Replacements in a minibinder against a DsrE family protein

The target is a DsrE family protein from a Xanthomonadales bacterium.

Target sequence: MKYSLIISPLSENSIAVQQCLQFATALFELNHEIVSVFFHGYAVKYAFESSPGWSKLSKKSVKLLACSTIADDYLSKKKKVAEGFQLAGLGQWLESIESSDKMIEFS

Starting binder sequence: QIEVDEDEEARYVDLYLDFYDENGEEVSGNIKVYANSEEELEELYEFFEEVKEKYDENGELTQEHVDEIIDLLAEFLQ

Co-folded model of the target and the binder:
């Protein structure tokens, strides 16, 4: 089964990113496919941080997409996109869910 | 600590979790799962309601319980 996951935290105190990582890890252990994980809102900062968990998933062909509009703020401050992440827009997210069987939002 | 909400028109179920982590900090998260049919939506709703009944019973939701819930969801959706 193919999954598209989106992380759009409702607050800075949300556990959405951590919950999504745990869920994605469990799906992989169950031999499911994750097409992409889309990082939006407060989650975009994680595209500019080193993370062993997300890095591991990206090496297993999981696309890690970060909202390009929000990411521009980080780039203007000379932050670098972390390994395994790519900047993307809504169109790439829509392509991901069109090719997936399931869509789950973590907020 | 656990709330379940359903939207029949948009075909999703929300699971809202609010608890105190191991450091005593209040944290929260929402999990929204989209269904591809009314039958799948009903099965998903029943699953989340069972999770609520199981973990909301004693009123103390812990990080361990939340971790268990995430794993149960992954198994349910397989």
């Amino acid at each position: 089964m193919k999954y598209s996951l989106i992380i759009s935290p409702l607050s800075e105190n949300s556990i959405a990113v951590q919950q999504c990582l745990q869920f994605a890890t469990a799906l992989f252990e169950l031999n499911h496919e994750i097409v992409s994980v889309f990082f939006h809102g407060y989650a975009v900062k994680y595209a500019f941080e080193s993370s062993p968990g997300w890095s591991k998933l990206s090496k297993k062909s999981v696309k890690l997409l970060a909202c390009s509009t929000i990411a521009d703020d980080y780039l203007s401050k000379k932050k670098k996109v972390a390994e395994g992440f790519q900047l993307a827009g809504l169109g790439q997210w829509l392509e991901s869910i069109e090719s997936s069987d399931k869509m789950i939002e973590f907020s | 600590q656990i709330e379940v909400d359903e939207d029949e028109e948009a075909r999703y179920v929300d699971l809202y979790l609010d608890f105190y982590d191991e450091n005593g900090e209040e944290v929260s998260g929402n999990i929204k799962v989209y269904a591809n049919s009314e039958e799948e939506l009903e099965e998903l709703y029943e699953f989340f309601e069972e999770v609520k009944e199981k973990y909301d019973e004693n009123g103390e939701l812990t990080q361990e319980h939340v971790d268990e819930i995430i794993d149960l969801l992954a198994e349910f959706l397989q």

All structures and effects described here are predictions from a structural model, plausible but unverified by measurement.

1. The binder receives Tyr34Phe in its third strand, where the tyrosine pairs backbone to backbone with target Met103 and rests against it. The predicted outcome for binding is no change. Phenylalanine keeps both interactions, and binder Lys32 gains a salt bridge to target Glu105. The hydroxyl appears dispensable, and the starting design remains the incumbent.

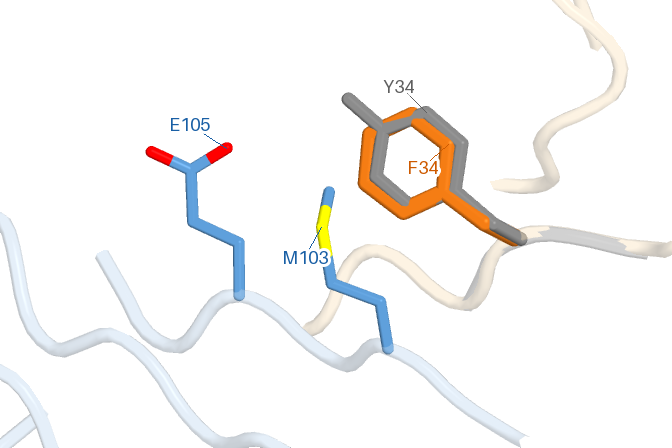
Tyr34Phe beside target Met103 and Glu105, with the old side chain gray, the new one orange and target residues blue. Dashes in these pictures mark polar contacts in a single prediction; a bond that most other predictions lack is treated as absent in the text.

2. Lys32Arg alters a residue of the same strand whose backbone hydrogen-bonds to target Glu105. The replacement is predicted to favor binding, and this variant becomes the incumbent. Arginine keeps the backbone pairing and adds no new contact, so the contacts do not explain the gain. Its broad, positively charged guanidinium group may suit the neighborhood of the glutamate, but that is conjecture.

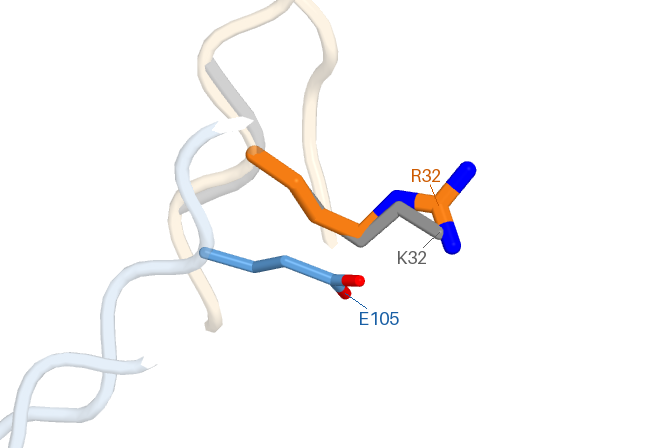
Lys32Arg beside target Glu105.

3. Asp71Thr falls in the binder's second helix, where the incumbent's aspartate only grazes target Gln22 and Ala26. By the prediction, the binder may well hold the target just as before. Threonine makes no lasting contact, while binder Asp67 gains a hydrogen bond to Gln22. The charge at position 71 seems to contribute little, and the incumbent stays.

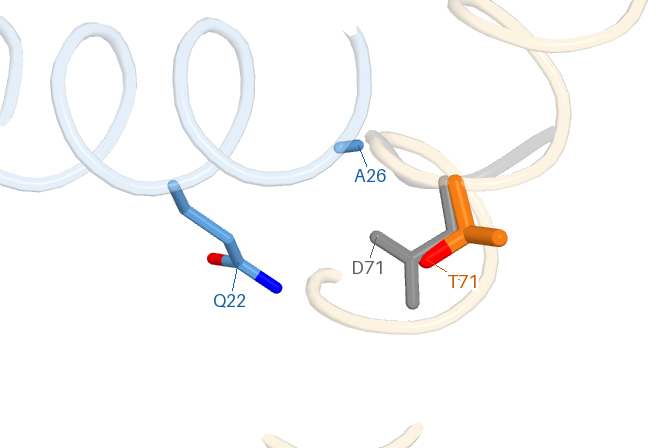
Asp71Thr with target Gln22 and Ala26.

4. Ser28Thr adds a methyl group in the third strand, at a residue whose backbone is hydrogen-bonded to that of target Ile15. Predicted affinity stays about where it was. Threonine, which generally sits well in strands, preserves the pairing. A main-chain interaction probably has little use for the extra methyl, and Ser28 is retained.

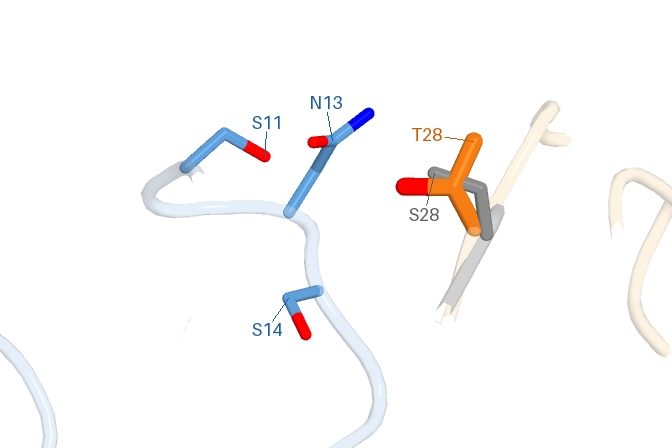
Ser28Thr near target Ser11, Asn13 and Ser14.

5. The next change is Glu75Leu, in the second helix, where the glutamate brushes target Leu30. The computed outcome is no real change in binding. Leucine does settle against Leu30, a chemically better match than a carboxylate. The contact may be too peripheral to matter, and the replacement is not carried forward.

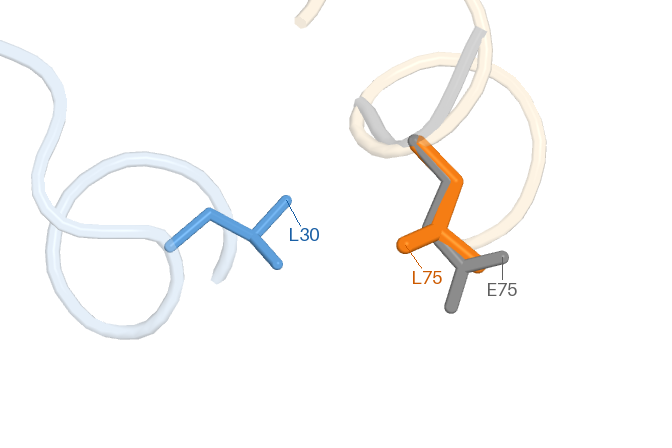
Glu75Leu beside target Leu30.

6. Val66Asn puts an amide in the second helix, in place of a valine that makes only glancing contact with target Gln19. The replacement favors binding in the model, and the variant, which also carries Arg32, becomes the incumbent. Asn66 hydrogen-bonds to Gln19, and binder Ile31 now lies against that glutamine too. The likely reason is that the target's amide gains a polar partner, which valine's hydrocarbon side chain cannot be.

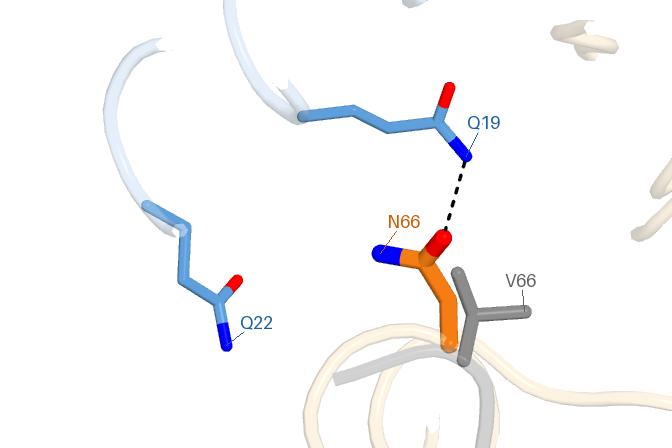
Val66Asn with target Gln19 and Gln22.

7. Ser28Thr is now made in the incumbent bearing Asn66, where the serine still pairs with the backbone of target Ile15. The binder is expected to bind about as avidly as before. Threonine keeps that pairing and this time adds a backbone bond to target Asn13. The two small hydroxyl residues again look interchangeable, even with the added bond, and serine stays.

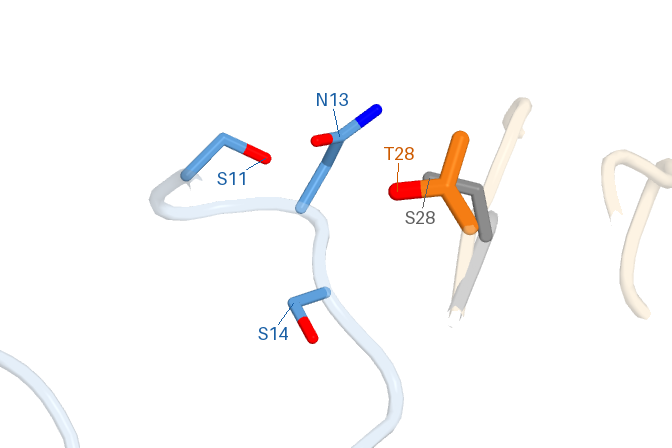
Ser28Thr in the Asn66 background, near target Ser11, Asn13 and Ser14.

8. Asn30Leu changes a third-strand residue that leans on the target's terminal Ser107 and pairs with its backbone. Modelled affinity holds steady. Leucine maintains both interactions and also reaches target Leu10. Since polar and nonpolar side chains fare alike, the backbone pairing is probably what counts here. The incumbent keeps Asn30.

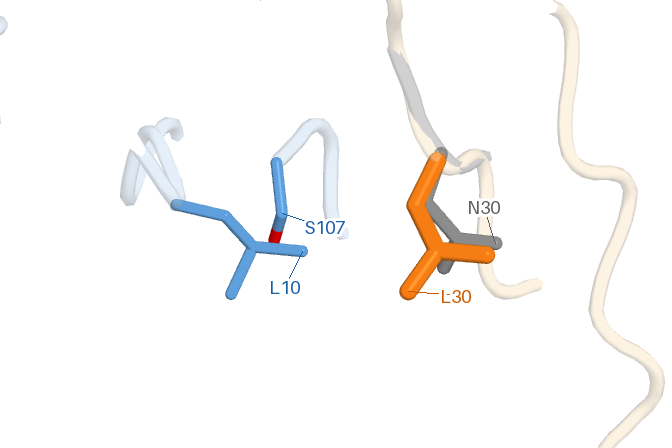
Asn30Leu with target Leu10 and Ser107.

9. Gln78Asn shortens the binder's last residue, which lies against target His32. The predicted result is essentially unchanged binding. Asparagine stays against the histidine and forms a hydrogen bond with it. Chain ends tend to be mobile and solvated, so such a bond may be worth little more than the bonds to water it displaces. Gln78 remains.

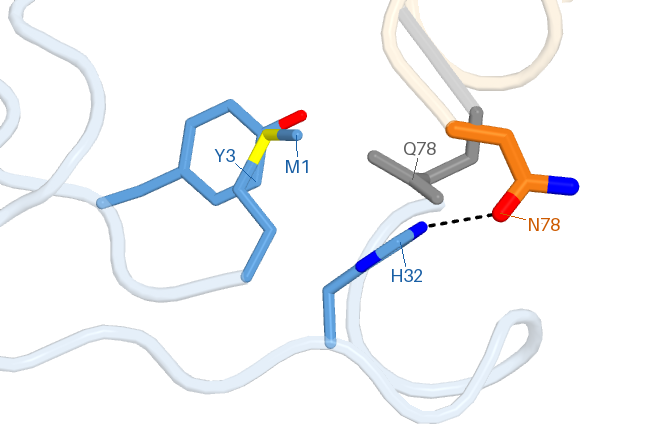
Gln78Asn with target Met1, Tyr3 and His32.

10. Arg11Met removes a positive charge from the binder's second strand, at a position with no persistent target contact. Its computed influence on binding is neutral. Methionine does not engage the target either, presumably because the position lies outside the interface. The incumbent is unchanged.

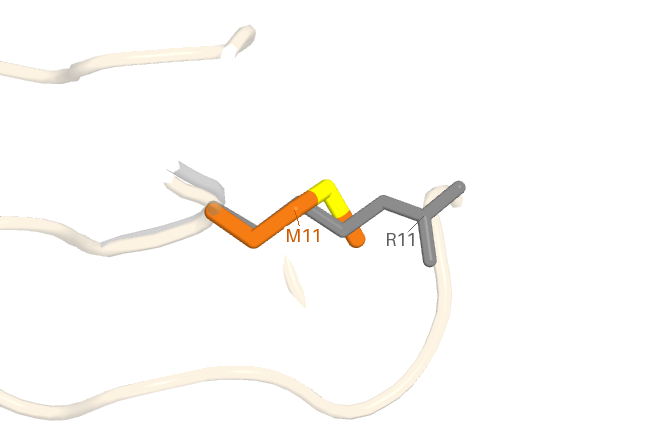
Arg11Met, with no target residue close enough to be drawn.

11. Asn36Lys sits in the loop after the third strand, where asparagine hydrogen-bonds to the backbone of target Asp101. The prediction is that the binder may well bind much as it did. Lysine keeps a bond to that backbone and lies along Asp101, while binder Tyr34 gains a hydrogen bond to target Glu105. A positive charge near the aspartate yields no salt bridge, which may be why it brings no advantage. Asn36 stays.

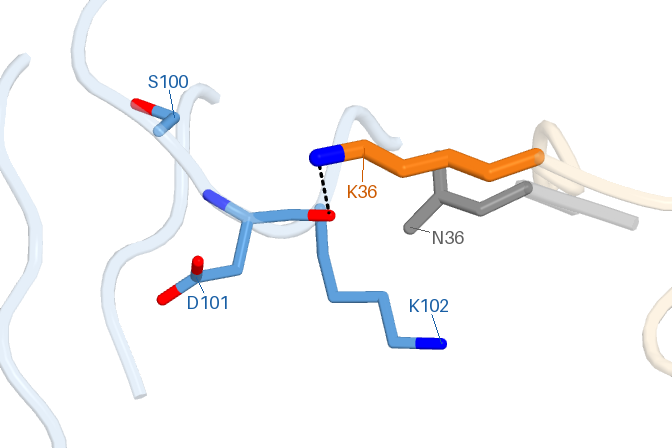
Asn36Lys with target Ser100, Asp101 and Lys102.

12. Leu77Ile reshapes a side chain at the end of the second helix that nestles against target Tyr3 and Phe23. The binder's predicted affinity remains about level. Isoleucine keeps both aromatic partners, reaches target Ile104 and hydrogen-bonds to Tyr3 through its backbone. This hydrophobic patch appears to accept either isomer, and leucine is kept.

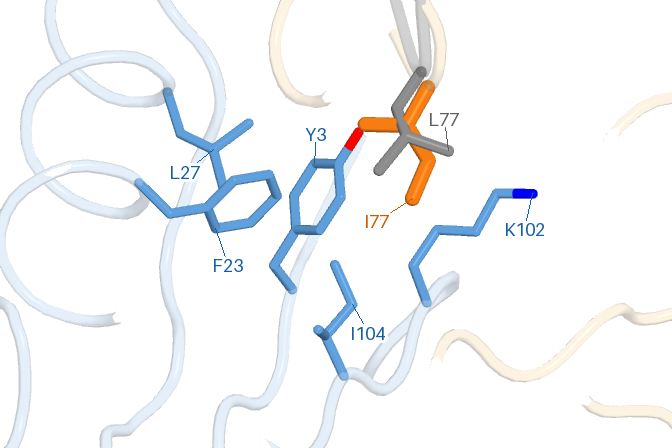
Leu77Ile among target Tyr3, Phe23, Leu27, Lys102 and Ile104.

13. Asp71Ser places a smaller, uncharged residue where the binder's aspartate skims target Gln22 and Ala26. The modelled outcome is no appreciable change. Serine has no stable target contact, but its neighbors adjust. Binder Asn66 and Asp67 gain hydrogen bonds to Gln22, Asp67 gives up its backbone bond and packing there, and binder Ala74 meets Ala26. As with threonine, position 71 seems to matter little, and the incumbent stands.

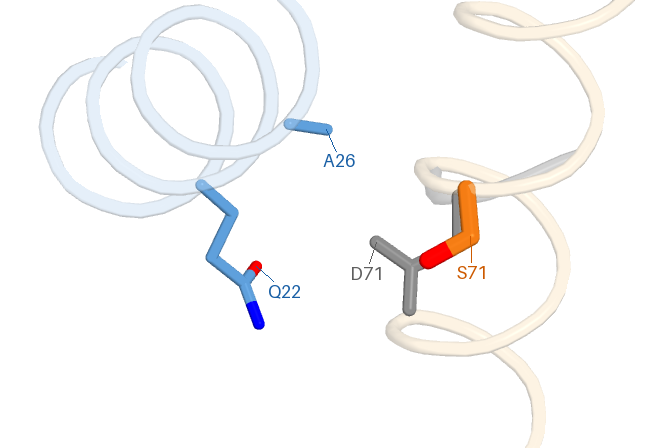
Asp71Ser with target Gln22 and Ala26.

14. Leu17Tyr introduces a phenol ring in the binder's second strand, where leucine only just reaches target Gln19. The replacement has a neutral predicted effect on binding. Tyrosine hydrogen-bonds to Gln19, and binder Asn66 and Asp67 rearrange around target Gln22 as in the preceding variant. The new bond may merely offset the cost of fitting a larger side chain. Leu17 is retained.

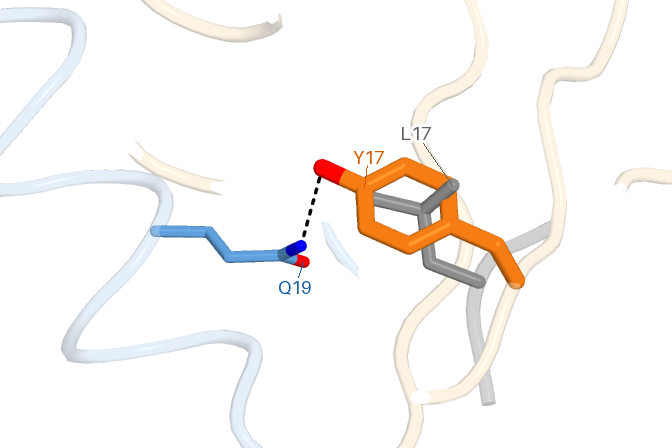
Leu17Tyr beside target Gln19.

15. Val27Pro changes a third-strand residue that sits against target Ile15. According to the model, the binder may well bind less avidly, so the incumbent stays. Proline makes only faint contact with Ile15 and target Asn13, and the same rearrangement appears around target Gln22. Because that rearrangement also occurs in neutral variants, the weakened hydrophobic contact is the likelier cause. Proline's constrained backbone may also suit the strand poorly, right beside the pairing made by binder Ser28.

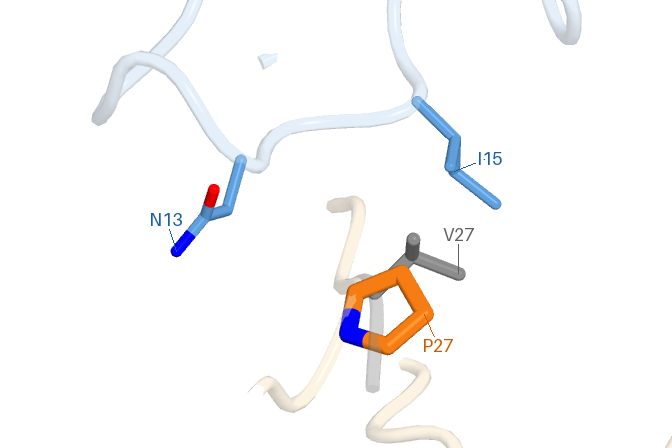
Val27Pro with target Asn13 and Ile15.

16. Asn66Ser shortens the second-helix side chain that hydrogen-bonds to target Gln19. Computed affinity is about the same as the incumbent's. Serine makes the bond too, although binder Ile31 no longer rests on Gln19. This suggests that the earlier gain over valine owes more to the polar partner than to the Ile31 contact. Asn66 is kept.

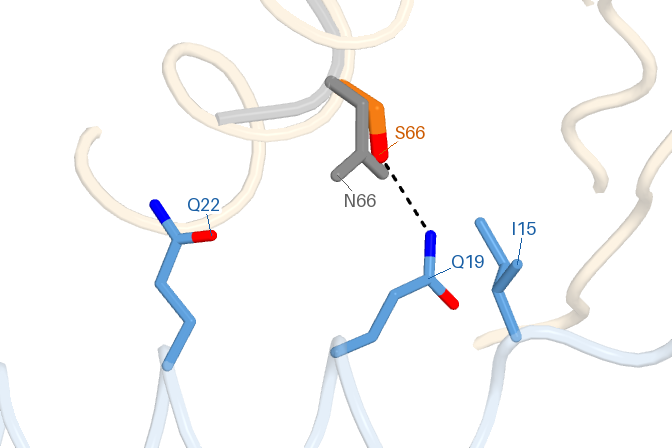
Asn66Ser with target Ile15, Gln19 and Gln22.

17. The binder receives Leu17Phe, at the second-strand leucine that lightly touches target Gln19. The predicted outcome is a decline in binding, and the variant is set aside. Phenylalanine likewise only grazes Gln19, while binder Glu75 comes to rest on target Leu30. The contacts show no obvious loss. The comparison with tyrosine suggests that a ring here carries a cost, tolerable when a hydroxyl can bond to the glutamine.

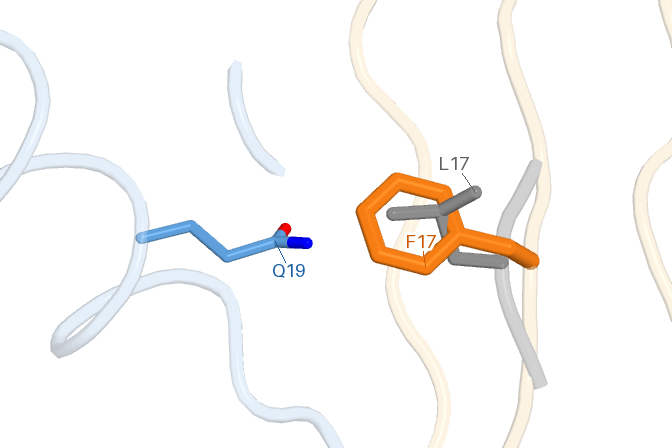
Leu17Phe beside target Gln19.

The best design overall carries Lys32Arg and Val66Asn. It is predicted to bind far better than the starting design, and its interface is modelled with confidence.

Final binder sequence: QIEVDEDEEARYVDLYLDFYDENGEEVSGNIRVYANSEEELEELYEFFEEVKEKYDENGELTQEHNDEIIDLLAEFLQ

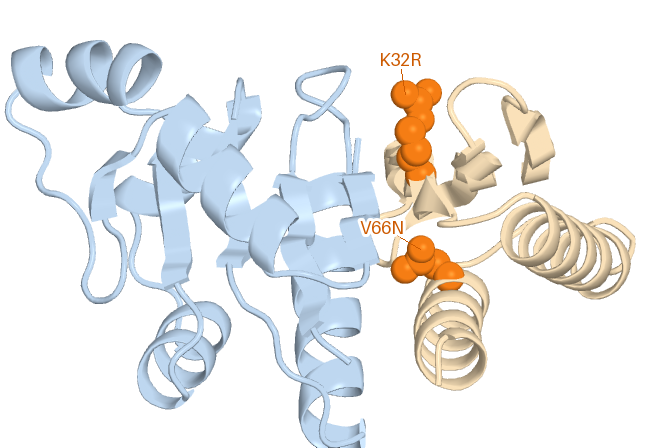
The final complex, with the target pale blue, the binder pale orange and the side chains that differ from the start as orange spheres.

The predictions favor a binder that pairs a strand with the target's C-terminal segment and lays a helix across target Gln19, Gln22 and Phe23. Binder residues 30, 32 and 34 make backbone bonds to target Ser107, Glu105 and Met103, and residue 28 does so with Ile15. These positions tolerate the side chains tried, with arginine preferred over lysine at 32 for reasons the contacts leave open. Nearby, binder Asn36 bonds to the backbone of target Asp101, and binder Glu40 forms a salt bridge with target Lys102.

Hydrophobic side chains cover the target's nonpolar surface: binder Phe19 and Val27 on Ile15, Ile31 on Phe106, Val33 on Ile104, and Ile70, Leu73, Ala74 and Leu77 around Phe23, with Leu77 also on Tyr3. Of these, only 27 and 77 are varied, so the case for the others rests on their modelled contacts. Target Gln19 is best served by a small hydrogen-bonding residue at binder position 66, either asparagine or serine, while binder Asp67 engages target Gln22.

The predictions argue against proline at binder position 27, phenylalanine at 17 and a return to valine at 66. The replacements tried at 11 and 71, and the added contacts at 30, 36, 75 and 78, bring no clear predicted benefit.